The binder covered a largely helical surface of a DinB family protein, where lysine and arginine side chains surrounded leucines and a valine, with strands and loops adjoining.

Target sequence: MPATLFRTLFEHKAWANQDLLTQLITHQQPDHAKSWRLATRLMNHLNIVDQIFIAHLTGKTHSFTATNTPETPDLLELQSRTMQTDQQLISLVSTQPATFFEQRIEFVFTDGKHGSMTAAEILMHLITHGSYHRGQIGRVIYDSNAKISPDILTGFLHRNRELN

Starting minibinder, 82 residues: MSVIEEFKSELESKDFESREDQKEFVSEYASEHPDEKYEIMKAVAKKIGDKESEDLIDEFKDADPEYYDEVFYAILSMMLSY

Computed backbone of the complex, before any changes:
């Protein structure tokens, strides 16, 4: 079932995002200020893109004119906002009929270009886009004391199996 | 015309179909002109109006060469990703 597959993927995304944000908050240091500002902006970009596509998936409008904000947000605020966005995505994919995932959605990107994707294609983009930027963040902070958990799906599935 | 002047002219005049096409154009141009990579990235940040990215490019300009390429690609991806 597409809903079950996407629920698992977005549950993993939610966990991976919070693990990374907790590491950023815990290990923030003055001698890594530029790396932390870039990492924070990458995480913010990931979240803003999620919010833009939630609007498209739900037929709502949004007010974003770009895929990031002019100001770098506070990490605790970003952590809270990312948690809310990830819960929205989990709820969205968990409550849709199978036909939703095949629906073609027409929208306008923040640069004014026309976009046309199925709901499943959009959801796949949010998963891969998130993993891509989390990987970049890990590289940006590579020489810090932060302990980046592997956000590998197989490890997540192993920890969360209910059957024996 | 210098490399950076030619880049700025092409960046302004091209009608990119998507942000991914724009990212590919910038990445290819920077790869072909490694000595101008810093100025290429600055020009993109200025065109987009992303002041924080412009400042980050400046702050990372003297980083270790291997790390510098990864940082610049991350900034580019962030600026031009949907």
């Amino acid at each position: 079932m597409p809903a079950t597959l996407f629920r698992t993927l977005f549950e993993h995304k939610a966990w991976a995002n919070q693990d990374l944000l907790t590491q950023l908050i815990t290990h923030q240091q003055p001698d890594h200020a530029k790396s932390w500002r870039l990492a924070t902006r990458l995480m913010n970009h990931l979240n803003i893109v999620d919010q833009i596509f939630i609007a498209h998936l739900t037929g709502k409008t949004h007010s974003f004119t770009a895929t990031n904000t002019p100001e770098t947000p506070d990490l605790l605020e970003l952590q809270s906002r990312t948690m809310q966005t990830d819960q929205q995505l989990i709820s969205l994919v968990s409550t849709q009929p199978a036909t939703f995932f095949e629906q073609r959605i027409e929208f306008v990107f923040t640069d004014g270009k026309h976009g046309s994707m199925t709901a499943a294609e959009i959801l796949m983009h949010l998963i891969t886009h998130g993993s891509y930027h989390r990987g970049q963040i890990g590289r940006v902070i590579y020489d810090s004391n932060a302990k980046i958990s592997p956000d590998i799906l197989t490890g997540f599935l192993h920890r969360n199996r209910e059957l024996n | 015309m210098s490399v950076i002047e030619e880049f700025k002219s092409e960046l302004e005049s091209k009608d990119f179909e998507s942000r991914e096409d724009q990212k590919e154009f910038v990445s290819e141009y920077a790869s072909e002109h490694p000595d101008e990579k810093y100025e290429i990235m600055k020009a993109v940040a200025k065109k987009i109006g992303d002041k924080e990215s412009e400042d980050l490019i400046d702050e990372f300009k003297d980083a270790d060469p291997e790390y510098y390429d990864e940082v610049f690609y991350a900034i580019l991806s962030m600026m031009l990703s949907y």

All structures and outcomes described here were predicted by a model, and none was measured. Each mutant carried swaps in the current lead, the best binder up to that point.

## Mutant 1

In p.Glu17Leu/p.Asp50Pro/p.Glu70Pro, three acids were replaced. Glu17 had grazed target Lys113, while loop residue Asp50 and helix 5 residue Glu70 had formed salt bridges with target Arg41 and Arg139, respectively. The complex was predicted to be far looser. No reliable binding arrangement emerged, perhaps because charges were lost and proline disturbed the helix.

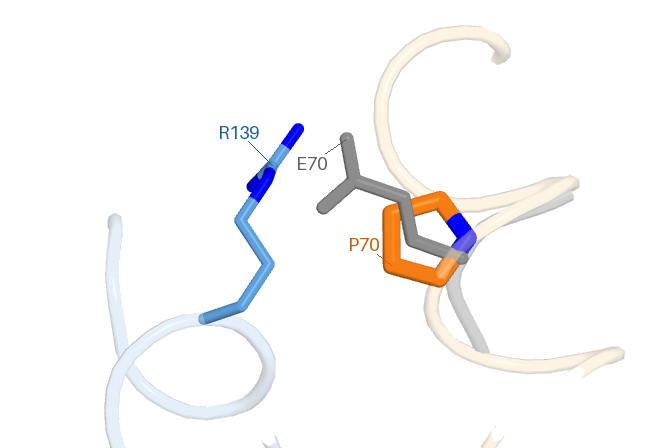
The p.Glu70Pro swap beside target Arg139, with the old side chain gray, the new one orange and the target blue. Each close-up shows one of several predicted models, with close polar atoms joined by dashes; the discussion ignores those that don't recur across predictions.

## Mutant 2

The swap p.Tyr82Val shortened the terminal residue, which had rested against target Phe109 and Asp111 and hydrogen-bonded to the latter. It left predicted binding about the same. Valine kept the Phe109 contact and a backbone hydrogen bond to target His125, suggesting that the bond to Asp111 was dispensable. The lead kept tyrosine.

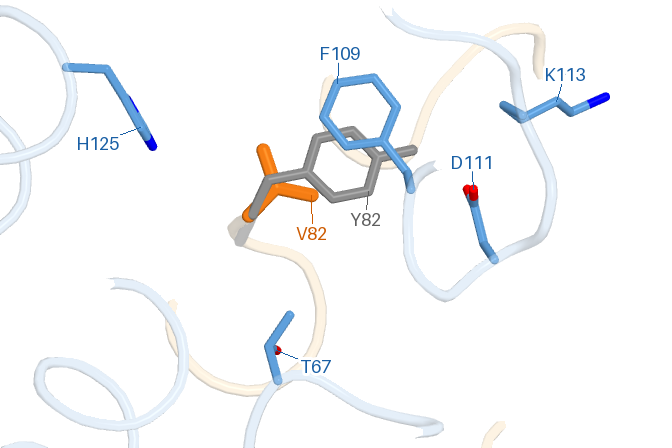
The p.Tyr82Val swap near target Phe109, Asp111 and His125.

## Mutant 3

Of the residues replaced in p.Ser9Glu/p.Ala63Glu/p.Glu70Asp, only Glu70 had a steady partner, target Arg139. The combination was predicted to enhance affinity and became the current lead. Asp70 kept the salt bridge and also packed against Arg139, while binder loop residue Glu63 paired with target Lys34. Better charge matching probably helped, though no swap was tested alone.

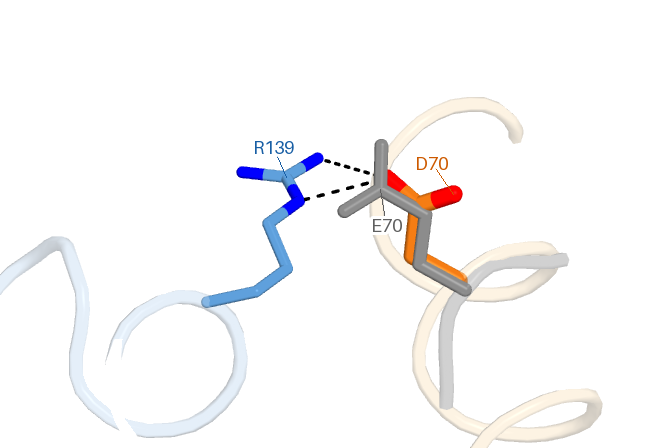
The p.Glu70Asp swap beside target Arg139.

## Mutant 4

Helix 5 received p.Glu66Phe/p.Ala74Phe/p.Ser77Thr. Glu66 had brushed target Arg139, Ala74 had lain against target Gln136, and Ser77 had hydrogen-bonded to target Tyr132 and Gln136. The modelled complex was looser than the lead's. Phe74 additionally reached target Arg139 and Val140, but Thr77 lacked the Tyr132 bond. The added bulk may have suited this partly polar patch poorly.

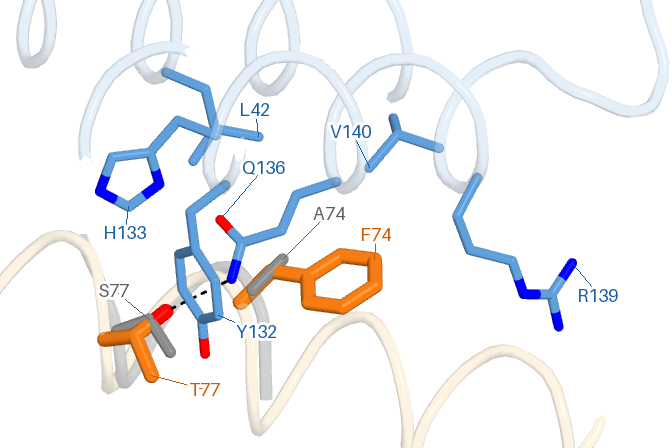
The p.Ala74Phe/p.Ser77Thr swaps near target Tyr132, Gln136 and Arg139.

## Mutant 5

In helix 4, p.Leu56Arg replaced a leucine nestled against target Lys34, Arg37 and Leu38. It made predicted binding much weaker. The arginine lost touch with Leu38 and lay close to Arg37, probably trading nonpolar packing for repulsion between positive charges.

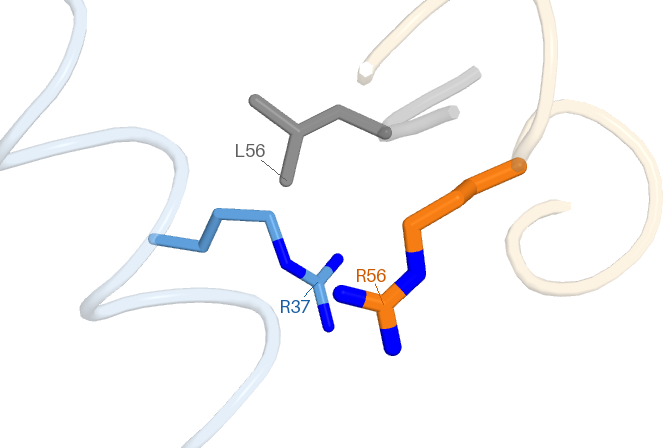
The p.Leu56Arg swap beside target Arg37, with the old binder overlaid on the new pose.

## Mutant 6

Before p.Arg19Met/p.Lys46Glu, Arg19 in helix 2 had formed a salt bridge with target Asp111, and Lys46 in helix 3 had no lasting contact. The pair was computed to be affinity-enhancing and was carried forward. Met19 packed against Asp111, while Glu46 stayed off the interface. Both swaps made the binder more negative, which may have suited the basic target surface.

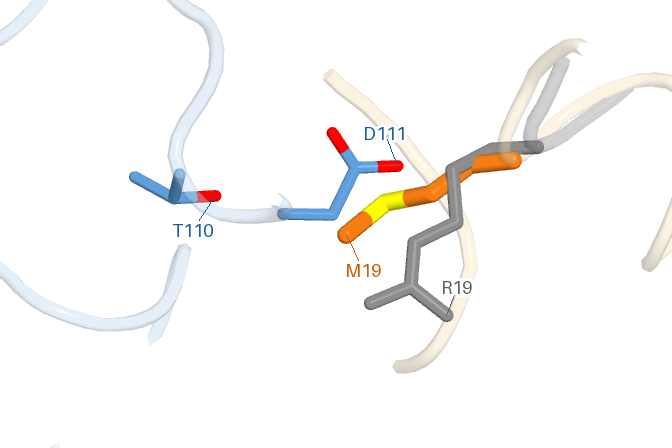
The p.Arg19Met swap near target Thr110 and Asp111.

## Mutant 7

The swap p.Tyr68Arg changed a helix 5 residue with no regular target partner. The complex was predicted to be tighter, and this mutant became the current lead. Arg68 had no partner either, so direct contact did not explain the gain. The effect may have been indirect: binder Lys23, Ser77 and the Glu59 backbone gained hydrogen bonds to target Tyr132, Gln136 and Lys34, respectively.

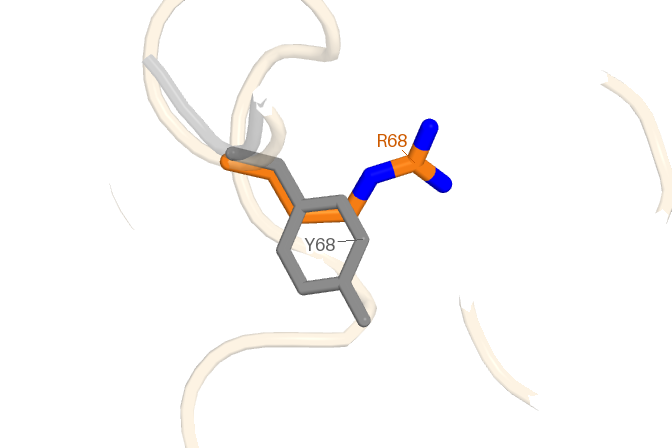
The p.Tyr68Arg swap, with no target residue near enough to draw.

## Mutant 8

In helix 5, p.Tyr67Trp enlarged a ring that had touched target Arg139, Val140 and Tyr142, with hydrogen bonds to target Ser35 and the Val140 backbone. It made little difference to predicted binding and was not retained. Tryptophan still lay against Arg139 and Tyr142 and bonded to the Arg139 backbone instead, apparently an even exchange.

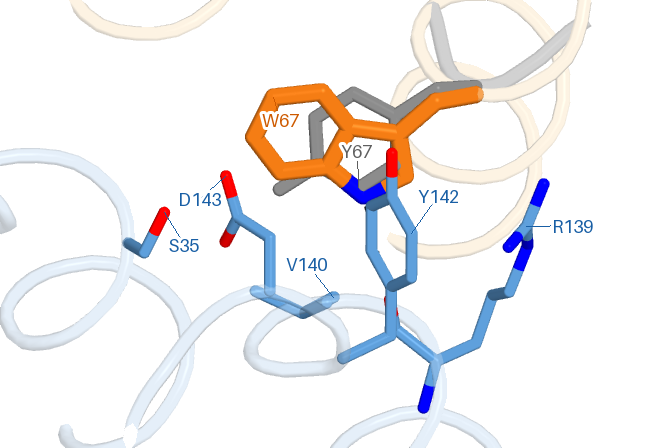
The p.Tyr67Trp swap near target Ser35, Arg139 and Tyr142.

## Mutant 9

Helix 4 received p.Leu56Glu/p.Phe60Ile. Leu56 had covered target Arg37 and Leu38, and Phe60 had leaned on target Lys34. The pair was predicted to reduce affinity sharply. The binder shifted, Glu56 only skimmed the surface, and Ile60 held no steady contact. Even beside basic residues, an acid seemed unable to replace nonpolar packing.

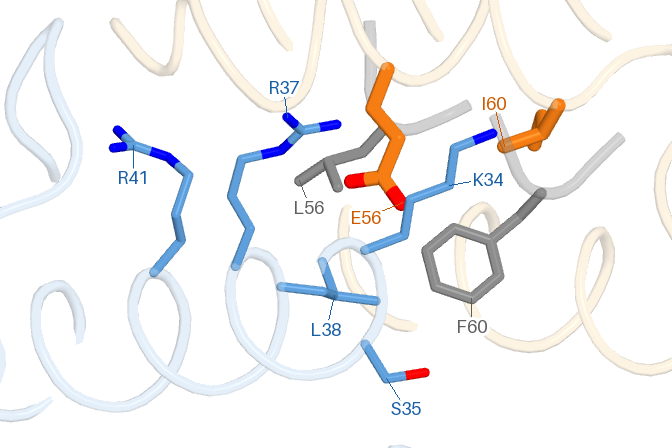
The p.Leu56Glu/p.Phe60Ile swaps near target Lys34, Arg37 and Leu38.

## Mutant 10

The swaps p.Phe60Tyr/p.Asp70Glu altered the ring against target Lys34 and the acid paired with target Arg139. The modelled complex was about as tight as before, and the lead stood. Both contacts survived, as might be expected of conservative changes, and Tyr60 added a hydrogen bond to the target's Ser35 backbone.

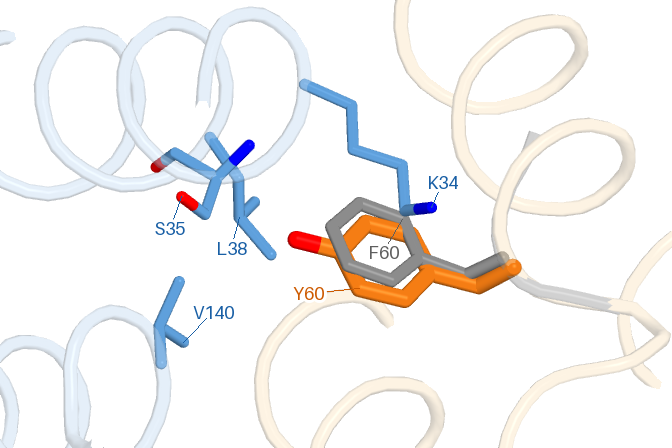
The p.Phe60Tyr swap near target Lys34 and Ser35.

## Mutant 11

Before p.Glu52Arg/p.Phe60Leu/p.Tyr82Trp, Glu52 in helix 4 had paired with target Arg37 and contacted target Arg41 and Thr72. Phe60 had touched target Lys34, and Tyr82 target Phe109 and Asp111. The swaps made computed binding far weaker. Arg52 paired with target Glu71 instead, Leu60 stayed on Lys34, and Trp82 met target Phe53 and Phe109. Losing the Arg37 salt bridge plausibly contributed.

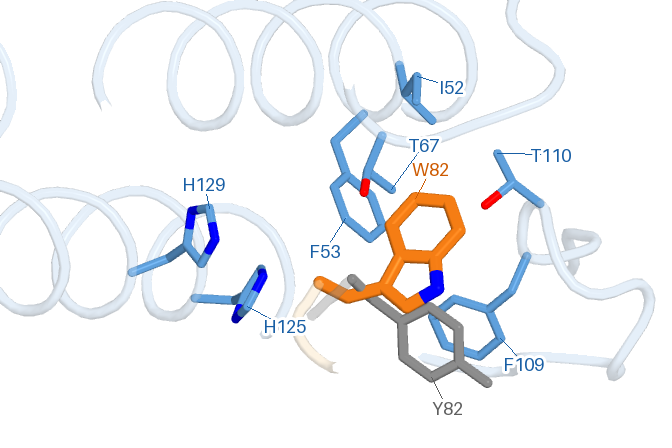
The p.Tyr82Trp swap near target Phe53, Phe109 and His125.

## Mutant 12

In p.Leu56Ile/p.Tyr67Trp, the leucine on target Arg37 and Leu38 changed together with the tyrosine spanning target Ser35, Arg139, Val140 and Tyr142. The pair was predicted to be affinity-neutral and was not adopted. Ile56 preserved the leucine's contacts, and Trp67 rested on Val140 and Tyr142, suggesting that both sites tolerated similar side chains.

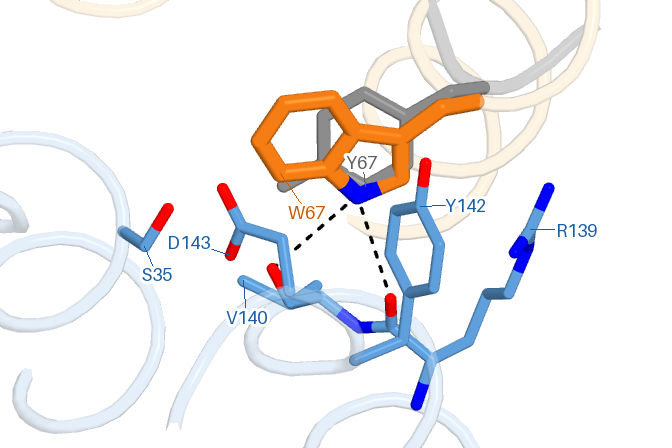
The p.Tyr67Trp swap near target Arg139, Val140 and Tyr142.

## Mutant 13

Among the residues changed by p.Tyr29Phe/p.Tyr67Lys/p.Arg68Gly, only Tyr67 had consistently engaged the target, around its Ser35, Arg139, Val140 and Tyr142. The complex was expected to be looser. Lys67 kept most of those contacts and formed a salt bridge with target Asp143, but binder Glu63 also approached that acid. Repulsion, loss of the ring or a helix weakened by glycine could have been responsible.

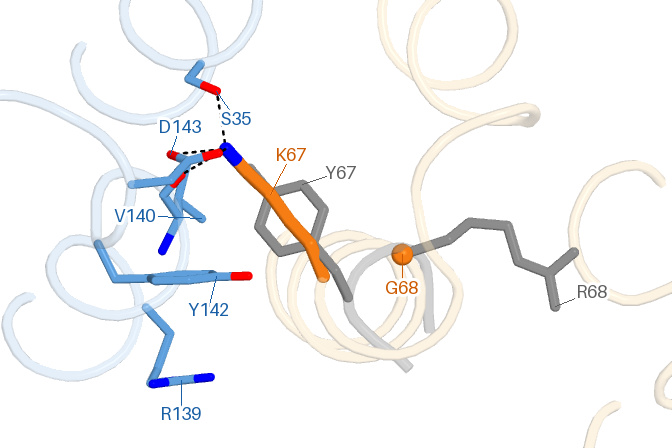
The p.Tyr67Lys/p.Arg68Gly swaps near target Ser35, Tyr142 and Asp143.

## Mutant 14

The swaps p.Phe60Tyr/p.Glu63Tyr/p.Tyr82His replaced the ring and the acid beside target Lys34, along with the tyrosine bonded to target Asp111. They greatly weakened predicted binding. Tyr60 disengaged, Tyr63 touched Lys34 without a salt bridge, and His82 lacked the Asp111 bond. Salt bridges to target Lys113 and Arg41 also disappeared. Since positions 60 and 82 had tolerated earlier changes, the loss of Glu63 was a plausible but unproven cause.

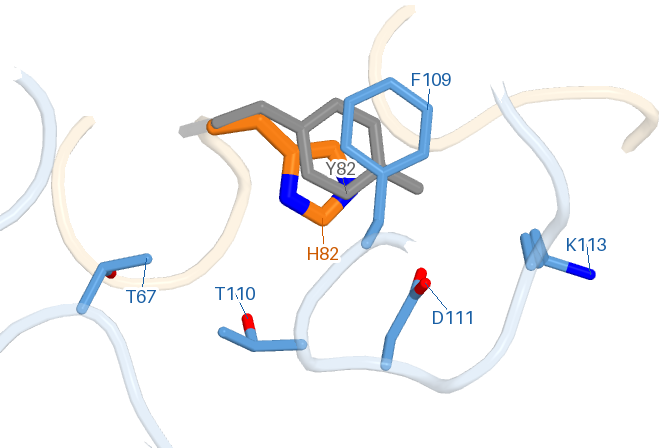
The p.Tyr82His swap near target Phe109 and Asp111.

## Mutant 15

Helix 5 received p.Glu66Pro/p.Val71Leu/p.Ala74Asn. Glu66 had just reached target Arg139, Val71 had brushed target Leu38 and Val140, and Ala74 had sat against target Gln136. The set was computed to be affinity-reducing. Leu71 packed more fully and Asn74 hydrogen-bonded to Gln136, but binder Lys23 and Ser77 lost their bonds to target Tyr132. Proline or the larger side chains may have unsettled the helix.

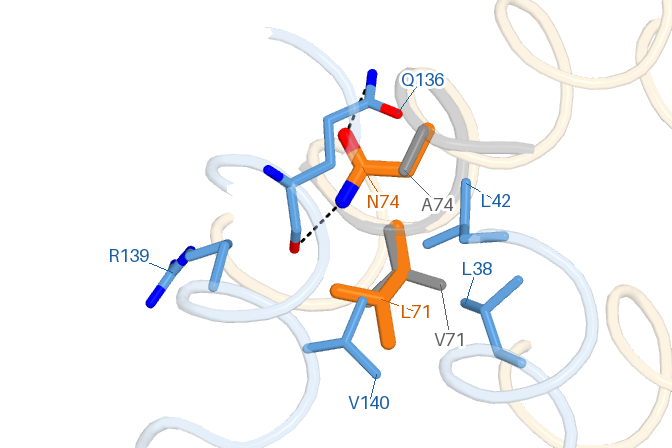
The p.Val71Leu/p.Ala74Asn swaps near target Leu38, Gln136 and Val140.

## Mutant 16

In helix 4, p.Glu52Arg/p.Leu56Phe/p.Phe60Ala replaced the acid paired with target Arg37 and the side chains covering target Leu38 and Lys34. The predicted complex was far looser. The binder could not be placed reliably, so no contacts explained the result, though charge reversal and altered packing were both possible causes.

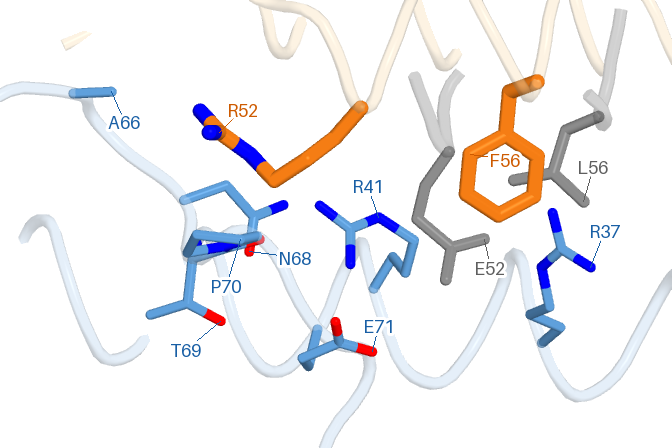
The p.Glu52Arg/p.Leu56Phe swaps near target Arg37, Arg41 and Glu71.

## The resulting design

Mutant 7 was the best overall and was predicted to bind far better than the starting design. It carried p.Ser9Glu/p.Arg19Met/p.Lys46Glu/p.Ala63Glu/p.Tyr68Arg/p.Glu70Asp.

Final sequence: MSVIEEFKEELESKDFESMEDQKEFVSEYASEHPDEKYEIMKAVAEKIGDKESEDLIDEFKDEDPEYRDDVFYAILSMMLSY

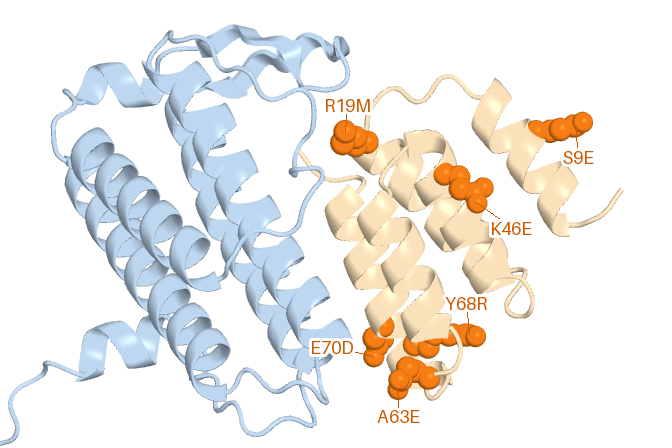
The final complex, with the target pale blue, the binder pale orange and the changed side chains as orange spheres.

The predictions favored nonpolar packing bordered by acids. Binder Asp15, Asp50, Glu63 and Asp70 paired with target Lys113, Arg41, Lys34 and Arg139, respectively, and binder Glu52 and Glu59 with target Arg37. For packing, they favored leucine or isoleucine at binder position 56 and aromatic rings at 60 and 67. Binder Ile75 and Met78 covered target Leu38 and Leu42 but were never varied.

The preferred binder also kept small residues at 74 and 77, hydrogen bonds to target Tyr132, methionine at 19 and arginine at the noncontacting position 68, whereas position 82 accepted valine. The clearest thing to avoid was charge at position 56. With less certainty, because the swaps came in groups, the predictions also disfavored removing interface acids and placing proline or glycine in helix 5.